Mutating a minibinder against a putative restriction endonuclease

The surface this binder covers is a strand flanked by charged loops, together with a neighbouring helical patch and the start of the chain. It belongs to the target, a putative restriction endonuclease domain-containing protein from Campylobacterales. All structures and binding effects here are computed rather than measured.

The target sequence is: MAPAPMVTHQALANMIAHQLTSASEECEACMVASEVDWKISDDTVLRPDVVLVCNEQNDAYLTKAPEIVVEVISKATAKRDEKYKFEIYEKEKVKYYVLIYPDDLKAKVYKLDDKKFDKQGDFTQETFHFEETACDVSVDFERVFRKFRK

The 90-residue minibinder starts as: SREELRRMLLEAAEELRRRYGIDLEVDPEGWVRLPDGDAVRVPDANEVEITEDDDEITLTMTYRDDDGEVLGTLEIIFSREGYALDVIRR

Each round mutates the best design so far, which at first is the starting binder.

Is the R33K, D38N, R89E variant predicted to bind more strongly or more poorly than the start? Binder Arg33 forms a salt bridge with target Asp37, binder Asp38 with target Arg80 and Lys85, and binder Arg89 with target Asp43. Predicted binding is far poorer, so the starting design stays. The variant cannot be placed reliably. Disturbing several charge pairs is a plausible cause, though no single mutation can be blamed.

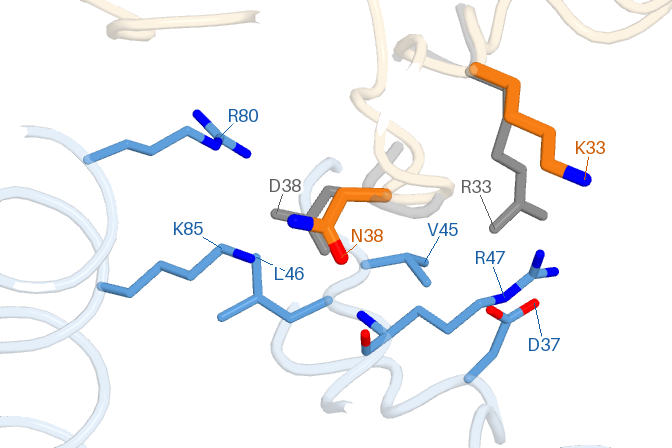
D38N and R33K are laid onto the earlier pose near target Asp37, Arg80 and Lys85, with old side chains gray, new ones orange and target residues blue. Each close-up shows one of several predicted models, with close polar atoms joined by dashes; the text goes by what most predictions agree on, which may be fewer bonds.

How does Y83F change affinity? Binder Tyr83 sits in a loop and rests against target Pro3, Ala76 and Thr77. Predicted affinity is about the same, and the mutation is not kept. Phenylalanine retains target Pro3 and Ala76 but loses Thr77. Binder Pro35 now meets target Pro3, while binder Asp36 loses its salt bridge to target Lys85. The tyrosine hydroxyl appears dispensable.

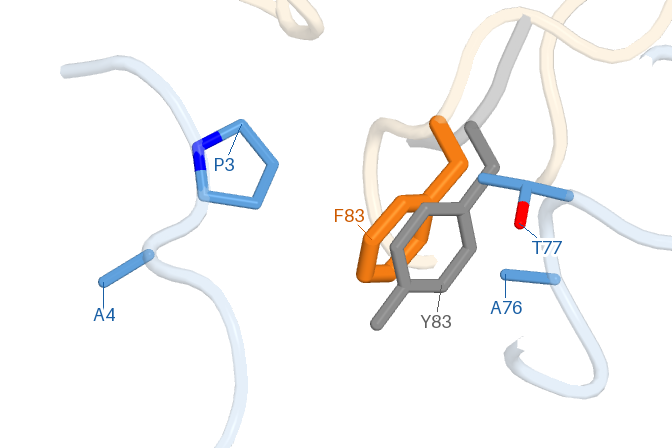
Y83F is shown beside target Pro3, Ala76 and Thr77.

How do R41E, L85P and D86E alter recognition of the target? Binder Arg41 lies against target Asp43, their backbones hydrogen-bonded, while binder Leu85 and Asp86 only graze the helical patch. Modelled recognition worsens greatly, and the start stands. No dependable pose emerges. Glutamate may be repelled by the target's acidic loop, and proline may distort the binder strand it enters.

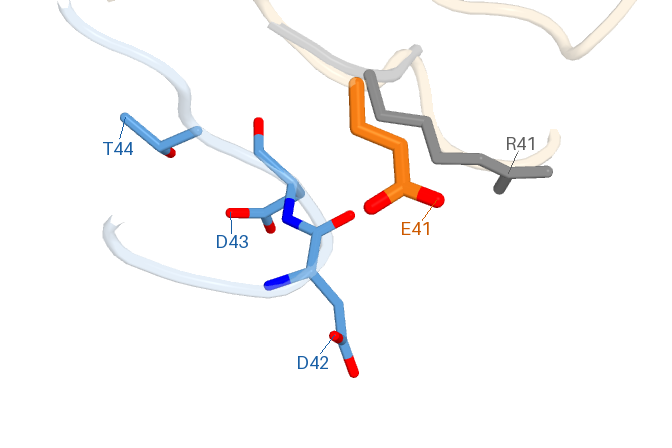
R41E is laid onto the earlier pose near target Asp42, Asp43 and Thr44.

In which direction, if any, do Y63R, Y83F and A84V move binding? Binder Tyr63 has no steady target contact, Tyr83 meets target Pro3, Ala76 and Thr77, and binder Ala84 brushes target Arg80. Computed binding hardly moves, so none is carried forward. The new side chains make much the same contacts as the old, which may explain this, although binder Asp36 parts from target Lys85 and binder Val87 from target Tyr84.

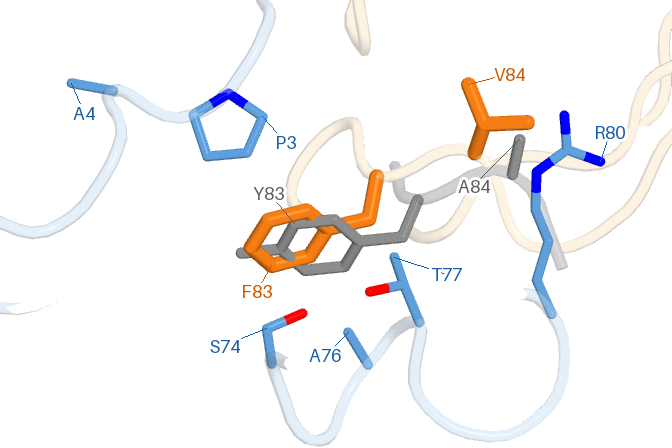
Y83F and A84V are shown with target Pro3, Ala76, Thr77 and Arg80.

Should we expect A39F, V40D and A84E to boost binding? Binder Ala39 pairs its strand backbone with target Val45. Binder Val40 skims target Asp43 and Tyr84, and binder Ala84 skims target Arg80. No, a steep decline is predicted, and the start remains. Without a reliable pose, the cause is uncertain. One possibility is that these small nonpolar sites accommodate the added bulk or charge poorly.

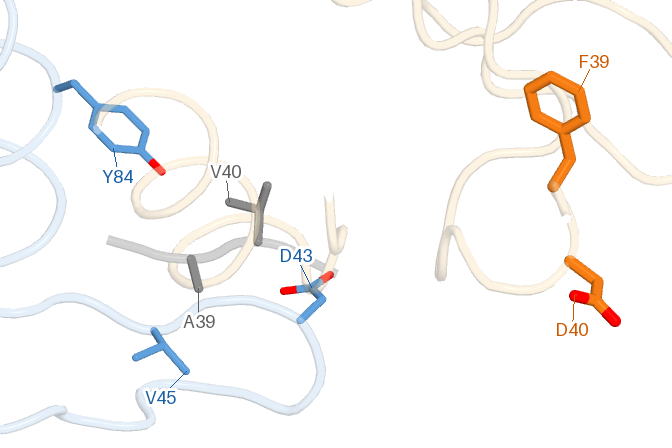
A39F and V40D are laid onto the earlier pose near target Asp43, Val45 and Tyr84.

Would D38Y, R41K and L85D be expected to make the design bind any differently? Besides its salt bridges, binder Asp38 touches target Leu46 and hydrogen-bonds to the backbone of target Arg47. Binder Arg41 holds target Asp43, and binder Leu85 grazes target Ala76 and Arg80. Yes, binding is predicted to be weaker, and the set is dropped. Tyr38 lies against target Thr44, Leu46 and Tyr84, while binder Lys41 keeps arginine's contacts and Asp85 stays peripheral. The new packing may not repay the lost salt bridges.

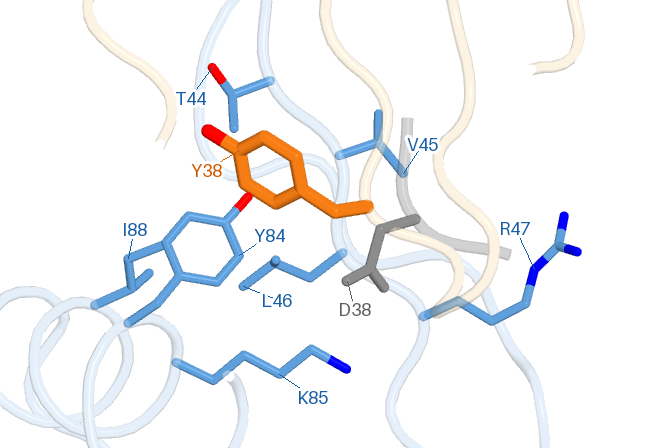
D38Y is shown among target Thr44, Leu46, Arg47, Tyr84 and Lys85.

A colleague asks how V40M, R41Y and Y83L compare with the best design so far; what would you say? Binder Val40 lightly touches target Asp43 and Tyr84, binder Arg41 holds target Asp43, and binder Tyr83 covers target Pro3, Ala76 and Thr77. The variant is predicted to bind more poorly and is set aside. Met40 makes only light contact, Tyr41 keeps the backbone bond, and Leu83 gives up target Ala76, which binder Leu85 picks up. Losing the charge at 41 or the ring at 83 could contribute.

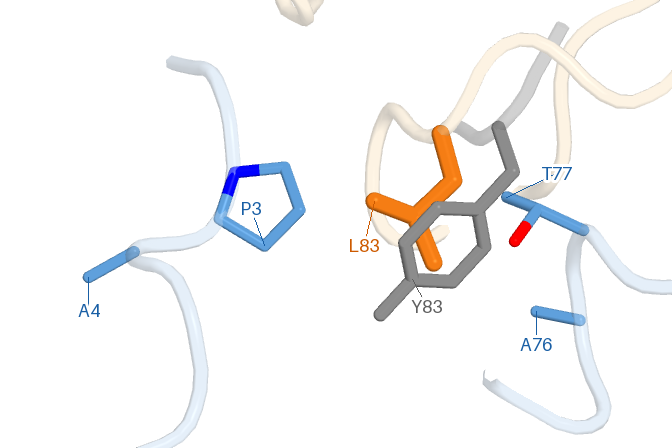
Y83L is shown beside target Pro3, Ala76 and Thr77.

What does D38P do to affinity? From its strand, binder Asp38 reaches target Leu46, Arg47, Arg80 and Lys85. Predicted affinity falls, so aspartate stays. The binder adopts a different pose, with Pro38 against target Asp37, Val45 and Tyr61. Proline has neither a charge nor a backbone amide hydrogen, so both lost salt bridges and a disturbed strand could be responsible.

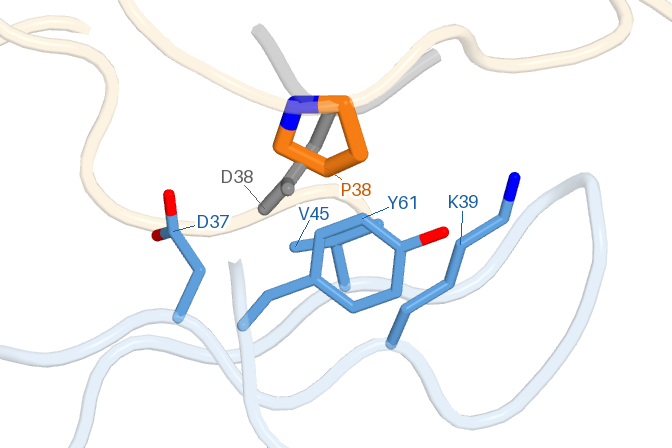
D38P is shown with the old binder laid onto the new pose, near target Asp37, Val45 and Tyr61.

How do V40F, Y83F and A84V affect recognition? Binder Val40 grazes target Asp43 and Tyr84, binder Tyr83 rests on target Pro3, Ala76 and Thr77, and binder Ala84 brushes target Arg80. Modelled recognition improves greatly, and this becomes the best design so far. Phe40 presses on target Thr44, binder Phe83 on target Pro3 and Ala76, and binder Val84 on target Arg80. Binder Arg41 adds a hydrogen bond to the backbone of target Asp42. Since Y83F and A84V changed little alongside Y63R, a ring filling space at 40 is the likeliest explanation, but V40F is not tested alone.

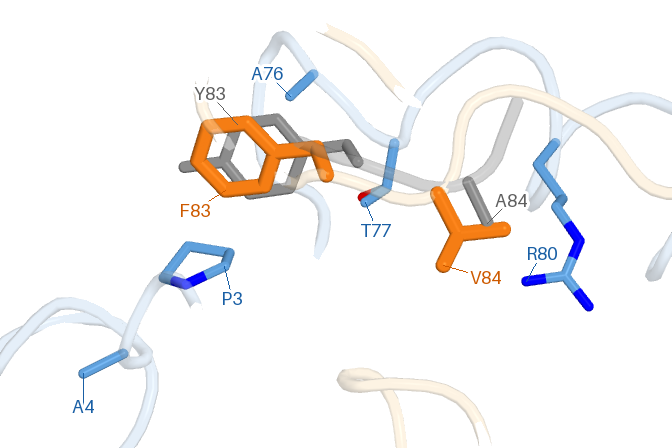
Y83F and A84V are shown near target Pro3, Ala76, Thr77 and Arg80.

Which way, if at all, does V42F shift binding? Binder Val42 lies in a loop without steady target contact. Predicted binding goes up, and V42F joins the best design so far. Phe42 has no steady contact either, so direct packing does not explain the gain. Binder Arg41 acquires a salt bridge to target Asp42, and binder Arg89 a hydrogen bond to target Thr44, suggesting an indirect effect on the binder's shape.

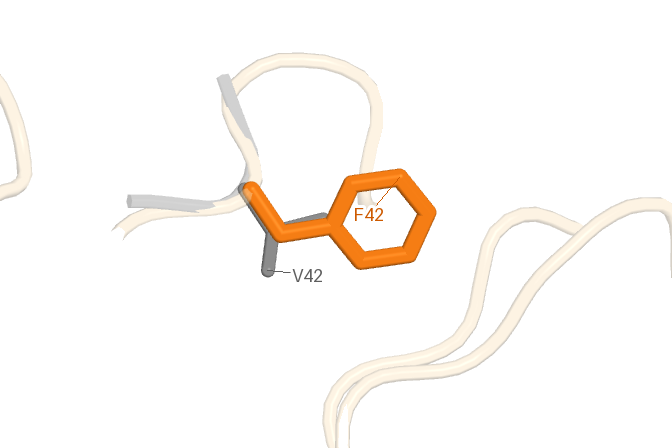
V42F is shown with no target residue close enough to be drawn.

Is a boost likely from R41N, E81S and R89L? Binder Arg41 and Arg89 form salt bridges with target Asp42 and Asp43 respectively, while binder Glu81 skims target Pro3. No, computed binding drops sharply, and the mutations are discarded. Asn41 keeps only its backbone bond, Leu89 merely leans on target Asp43, and binder Ser81 remains marginal. The acidic loop probably misses its positive partners.

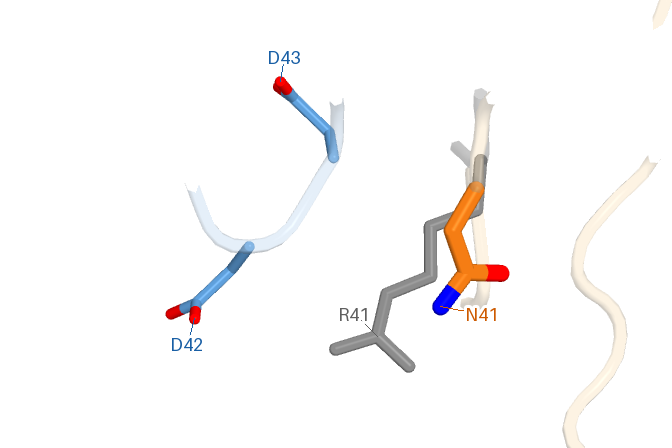
R41N is shown beside target Asp42 and Asp43.

Would W31T, E81Y and R89N make any difference to binding? Binder Trp31 spans target Asp42 through Val45, binder Glu81 grazes target Pro3, and binder Arg89 bonds to target Asp43 and Thr44. Yes, binding is predicted to be far weaker, and none is kept. The model finds no trustworthy arrangement. The shorter side chains at 31 and 89 probably cannot replace a broad ring and a long, charged arm.

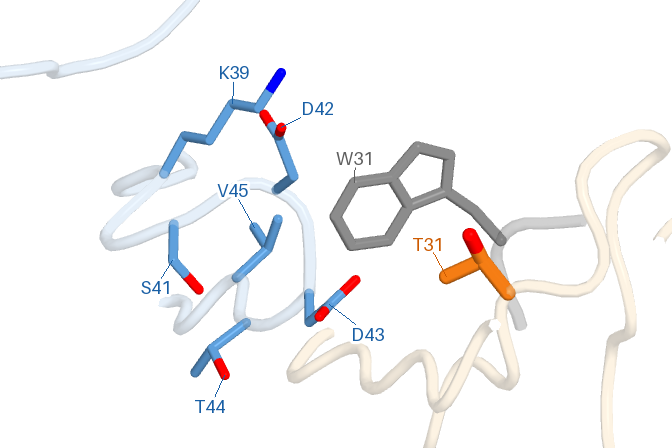
W31T is shown with target Asp42, Asp43, Thr44 and Val45.

Colleagues disagree over whether W31S, D38Q and G82Y help or harm binding; what is your opinion? Binder Trp31 covers target Asp42 through Val45, binder Asp38 pairs with target Arg80 and Lys85, and binder Gly82 just reaches target Pro3. Predicted binding is far poorer, so the variant is dropped. Its placement is too uncertain to give contacts. Lost ring packing, lost charge and a less flexible loop are all possible causes.

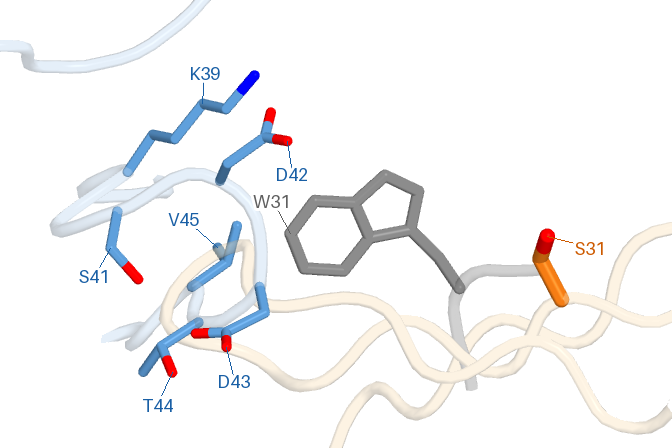
W31S is laid onto the earlier pose near target Asp42, Asp43, Thr44 and Val45.

How do F40L, R41N and F83L change affinity? In the best design so far, Phe40 contacts target Thr44 and Tyr84, binder Arg41 engages target Asp42 and Asp43, and binder Phe83 meets target Pro3 and Ala76. Expected affinity falls a long way, and the set is rejected. Leu40 scarcely reaches the target, Asn41 loses target Asp42, and binder Leu83 shifts to target Thr77. Poorer packing and the missing charge may add together.

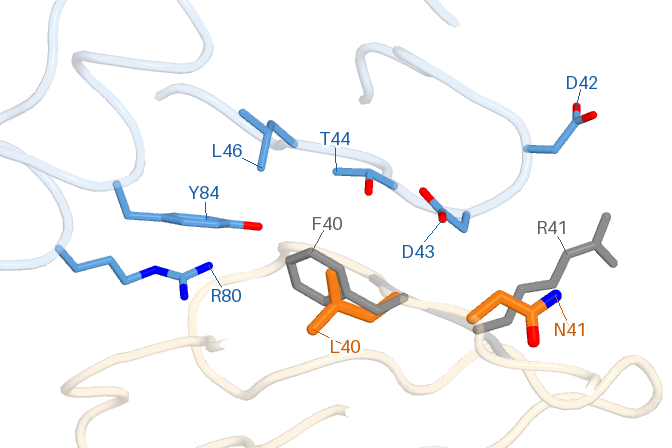
R41N and F40L are shown near target Asp42, Asp43, Thr44 and Tyr84.

How does D23W alter the way the binder recognises the target? Binder Asp23, in a loop, hydrogen-bonds to the backbone of target Ala2. Modelled recognition is essentially unchanged, so aspartate stays. Tryptophan trades that bond for packing against target Met1 and Ala2. Chain ends are often mobile, which may make this spot undemanding.

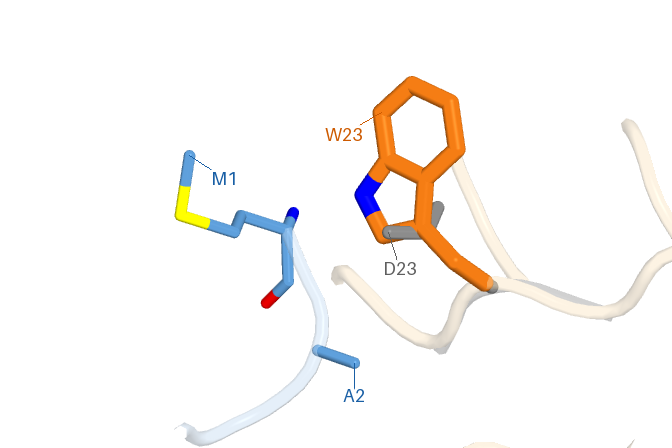
D23W is shown beside target Met1 and Ala2.

What is the direction of any change in binding with A39S, R41A and V87L? Binder Ala39 pairs with the backbone of target Val45, binder Arg41 holds target Asp42 and Asp43, and binder Val87 brushes target Arg80 and Tyr84. Predicted binding moves steeply downward, and nothing is carried forward. No reliable complex is found. Removing the arginine beside the acidic loop is a reasonable suspect, though the two strand mutations may share the blame.

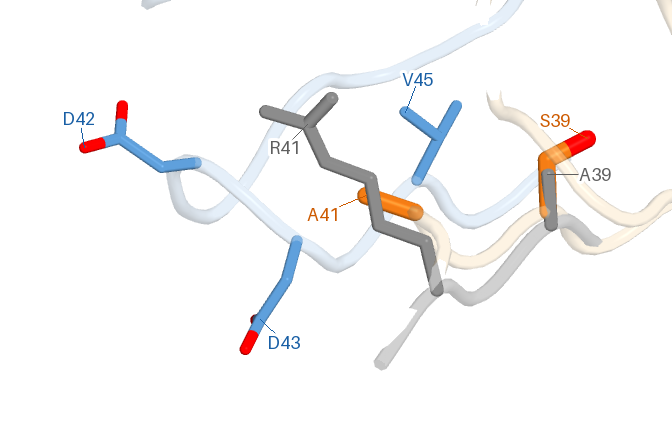
R41A and A39S are laid onto the earlier pose near target Asp42, Asp43 and Val45.

Should we expect R33L to strengthen binding? Binder Arg33, on a strand, forms a salt bridge with target Asp37 but also sits near the like charge of target Arg47. No, a large decline is predicted, and arginine stays. Leucine makes no steady contact. Binder Arg41 also loses its bridge to target Asp42, while binder Val87 settles against target Tyr84. This single mutation suggests that pairing with target Asp37 outweighs the nearby repulsion.

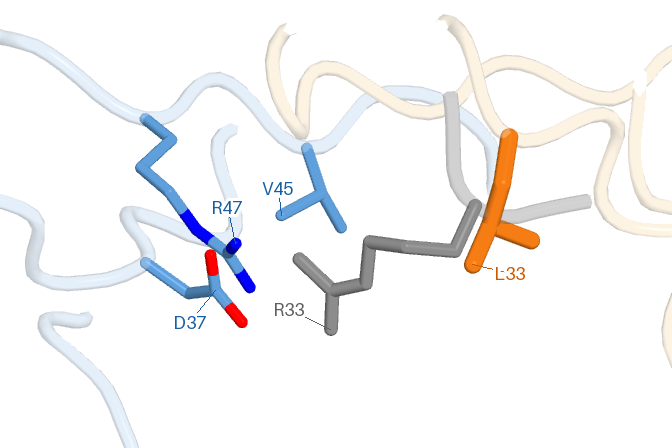
R33L is shown with target Asp37, Val45 and Arg47.

Is the F40Y variant expected to bind any differently from the best design so far? Binder Phe40 lies against target Thr44 and Tyr84. No, predicted binding is much the same, and phenylalanine is retained. Tyrosine still rests on target Thr44 and hydrogen-bonds to target Arg80 and Tyr84, so either ring seems to serve. The bridge from binder Arg41 to target Asp42 disappears here too, suggesting that it is not essential by itself.

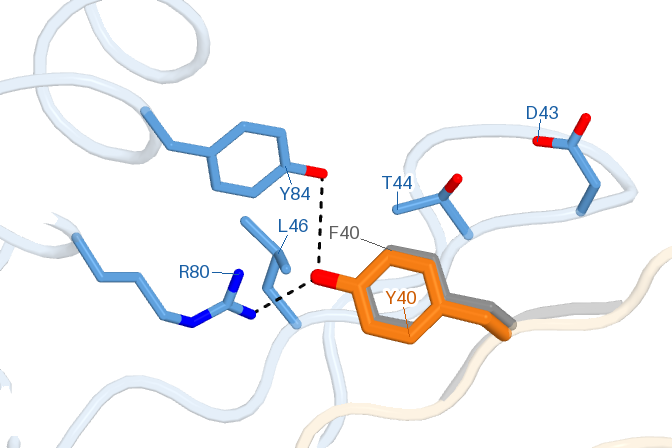
F40Y is shown among target Thr44, Arg80 and Tyr84.

What would you tell a colleague to expect from R33N, A39F and G82L? Binder Arg33 pairs with target Asp37, binder Ala39 bonds to the backbone of target Val45, and binder Gly82 skims target Pro3. Computed binding is far poorer, and the variant is not kept. Asn33 and Leu82 have no steady contact, while Phe39 keeps the backbone bond and adds packing on target Val45. More packing appears on target Leu46, Lys79 and Tyr84, but apparently cannot compensate. As with R33L, losing the bridge to target Asp37 is a likely contributor.

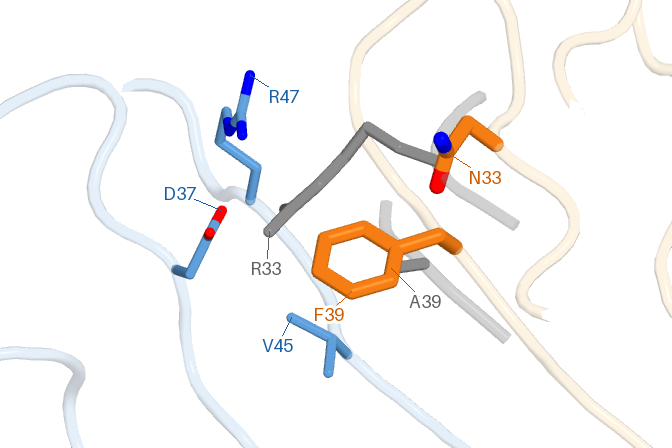
A39F and R33N are shown near target Asp37, Val45 and Arg47.

The best design overall carries V40F, V42F, Y83F and A84V. It is predicted to bind far better than the start, and its interface is modelled with confidence.

Its sequence is: SREELRRMLLEAAEELRRRYGIDLEVDPEGWVRLPDGDAFRFPDANEVEITEDDDEITLTMTYRDDDGEVLGTLEIIFSREGFVLDVIRR

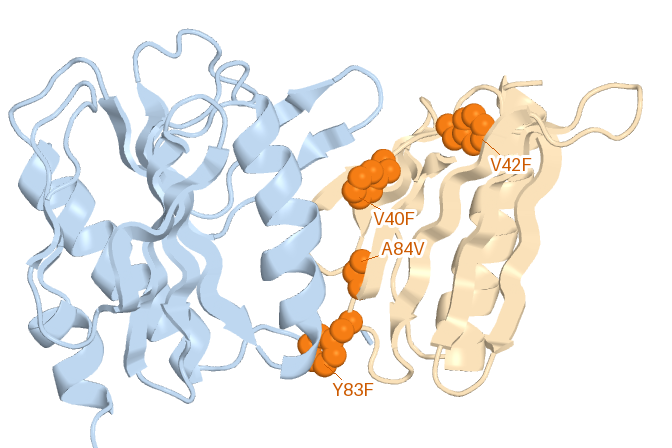
The whole final complex is shown with the target pale blue, the binder pale orange and the side chains that differ from the start as orange spheres.

For this target, the predictions favor a binder that pairs backbones, through its positions 39 and 41, with target Val45 and Asp43, and surrounds that pairing with complementary charges. They favor binder Arg33 facing target Asp37, binder Asp38 facing target Arg80 and Lys85, and binder Arg41 and Arg89 at the target's acidic loop. Single mutations support the choices at 33 and 38, whereas the case for 41 and 89 rests on combined ones.

For packing, the predictions favor a broad tryptophan at binder position 31 and phenylalanine or tyrosine at 40 and 83, although nonaromatic replacements there are compared only in combinations. Phenylalanine at 42 appears to help indirectly, and valine at 84 is at least tolerated. They argue against removing the paired charges, shrinking the aromatic side chains or putting proline in the interface strands, and they give little reason to expect extra packing to make up for lost charge pairing at 33 or 38.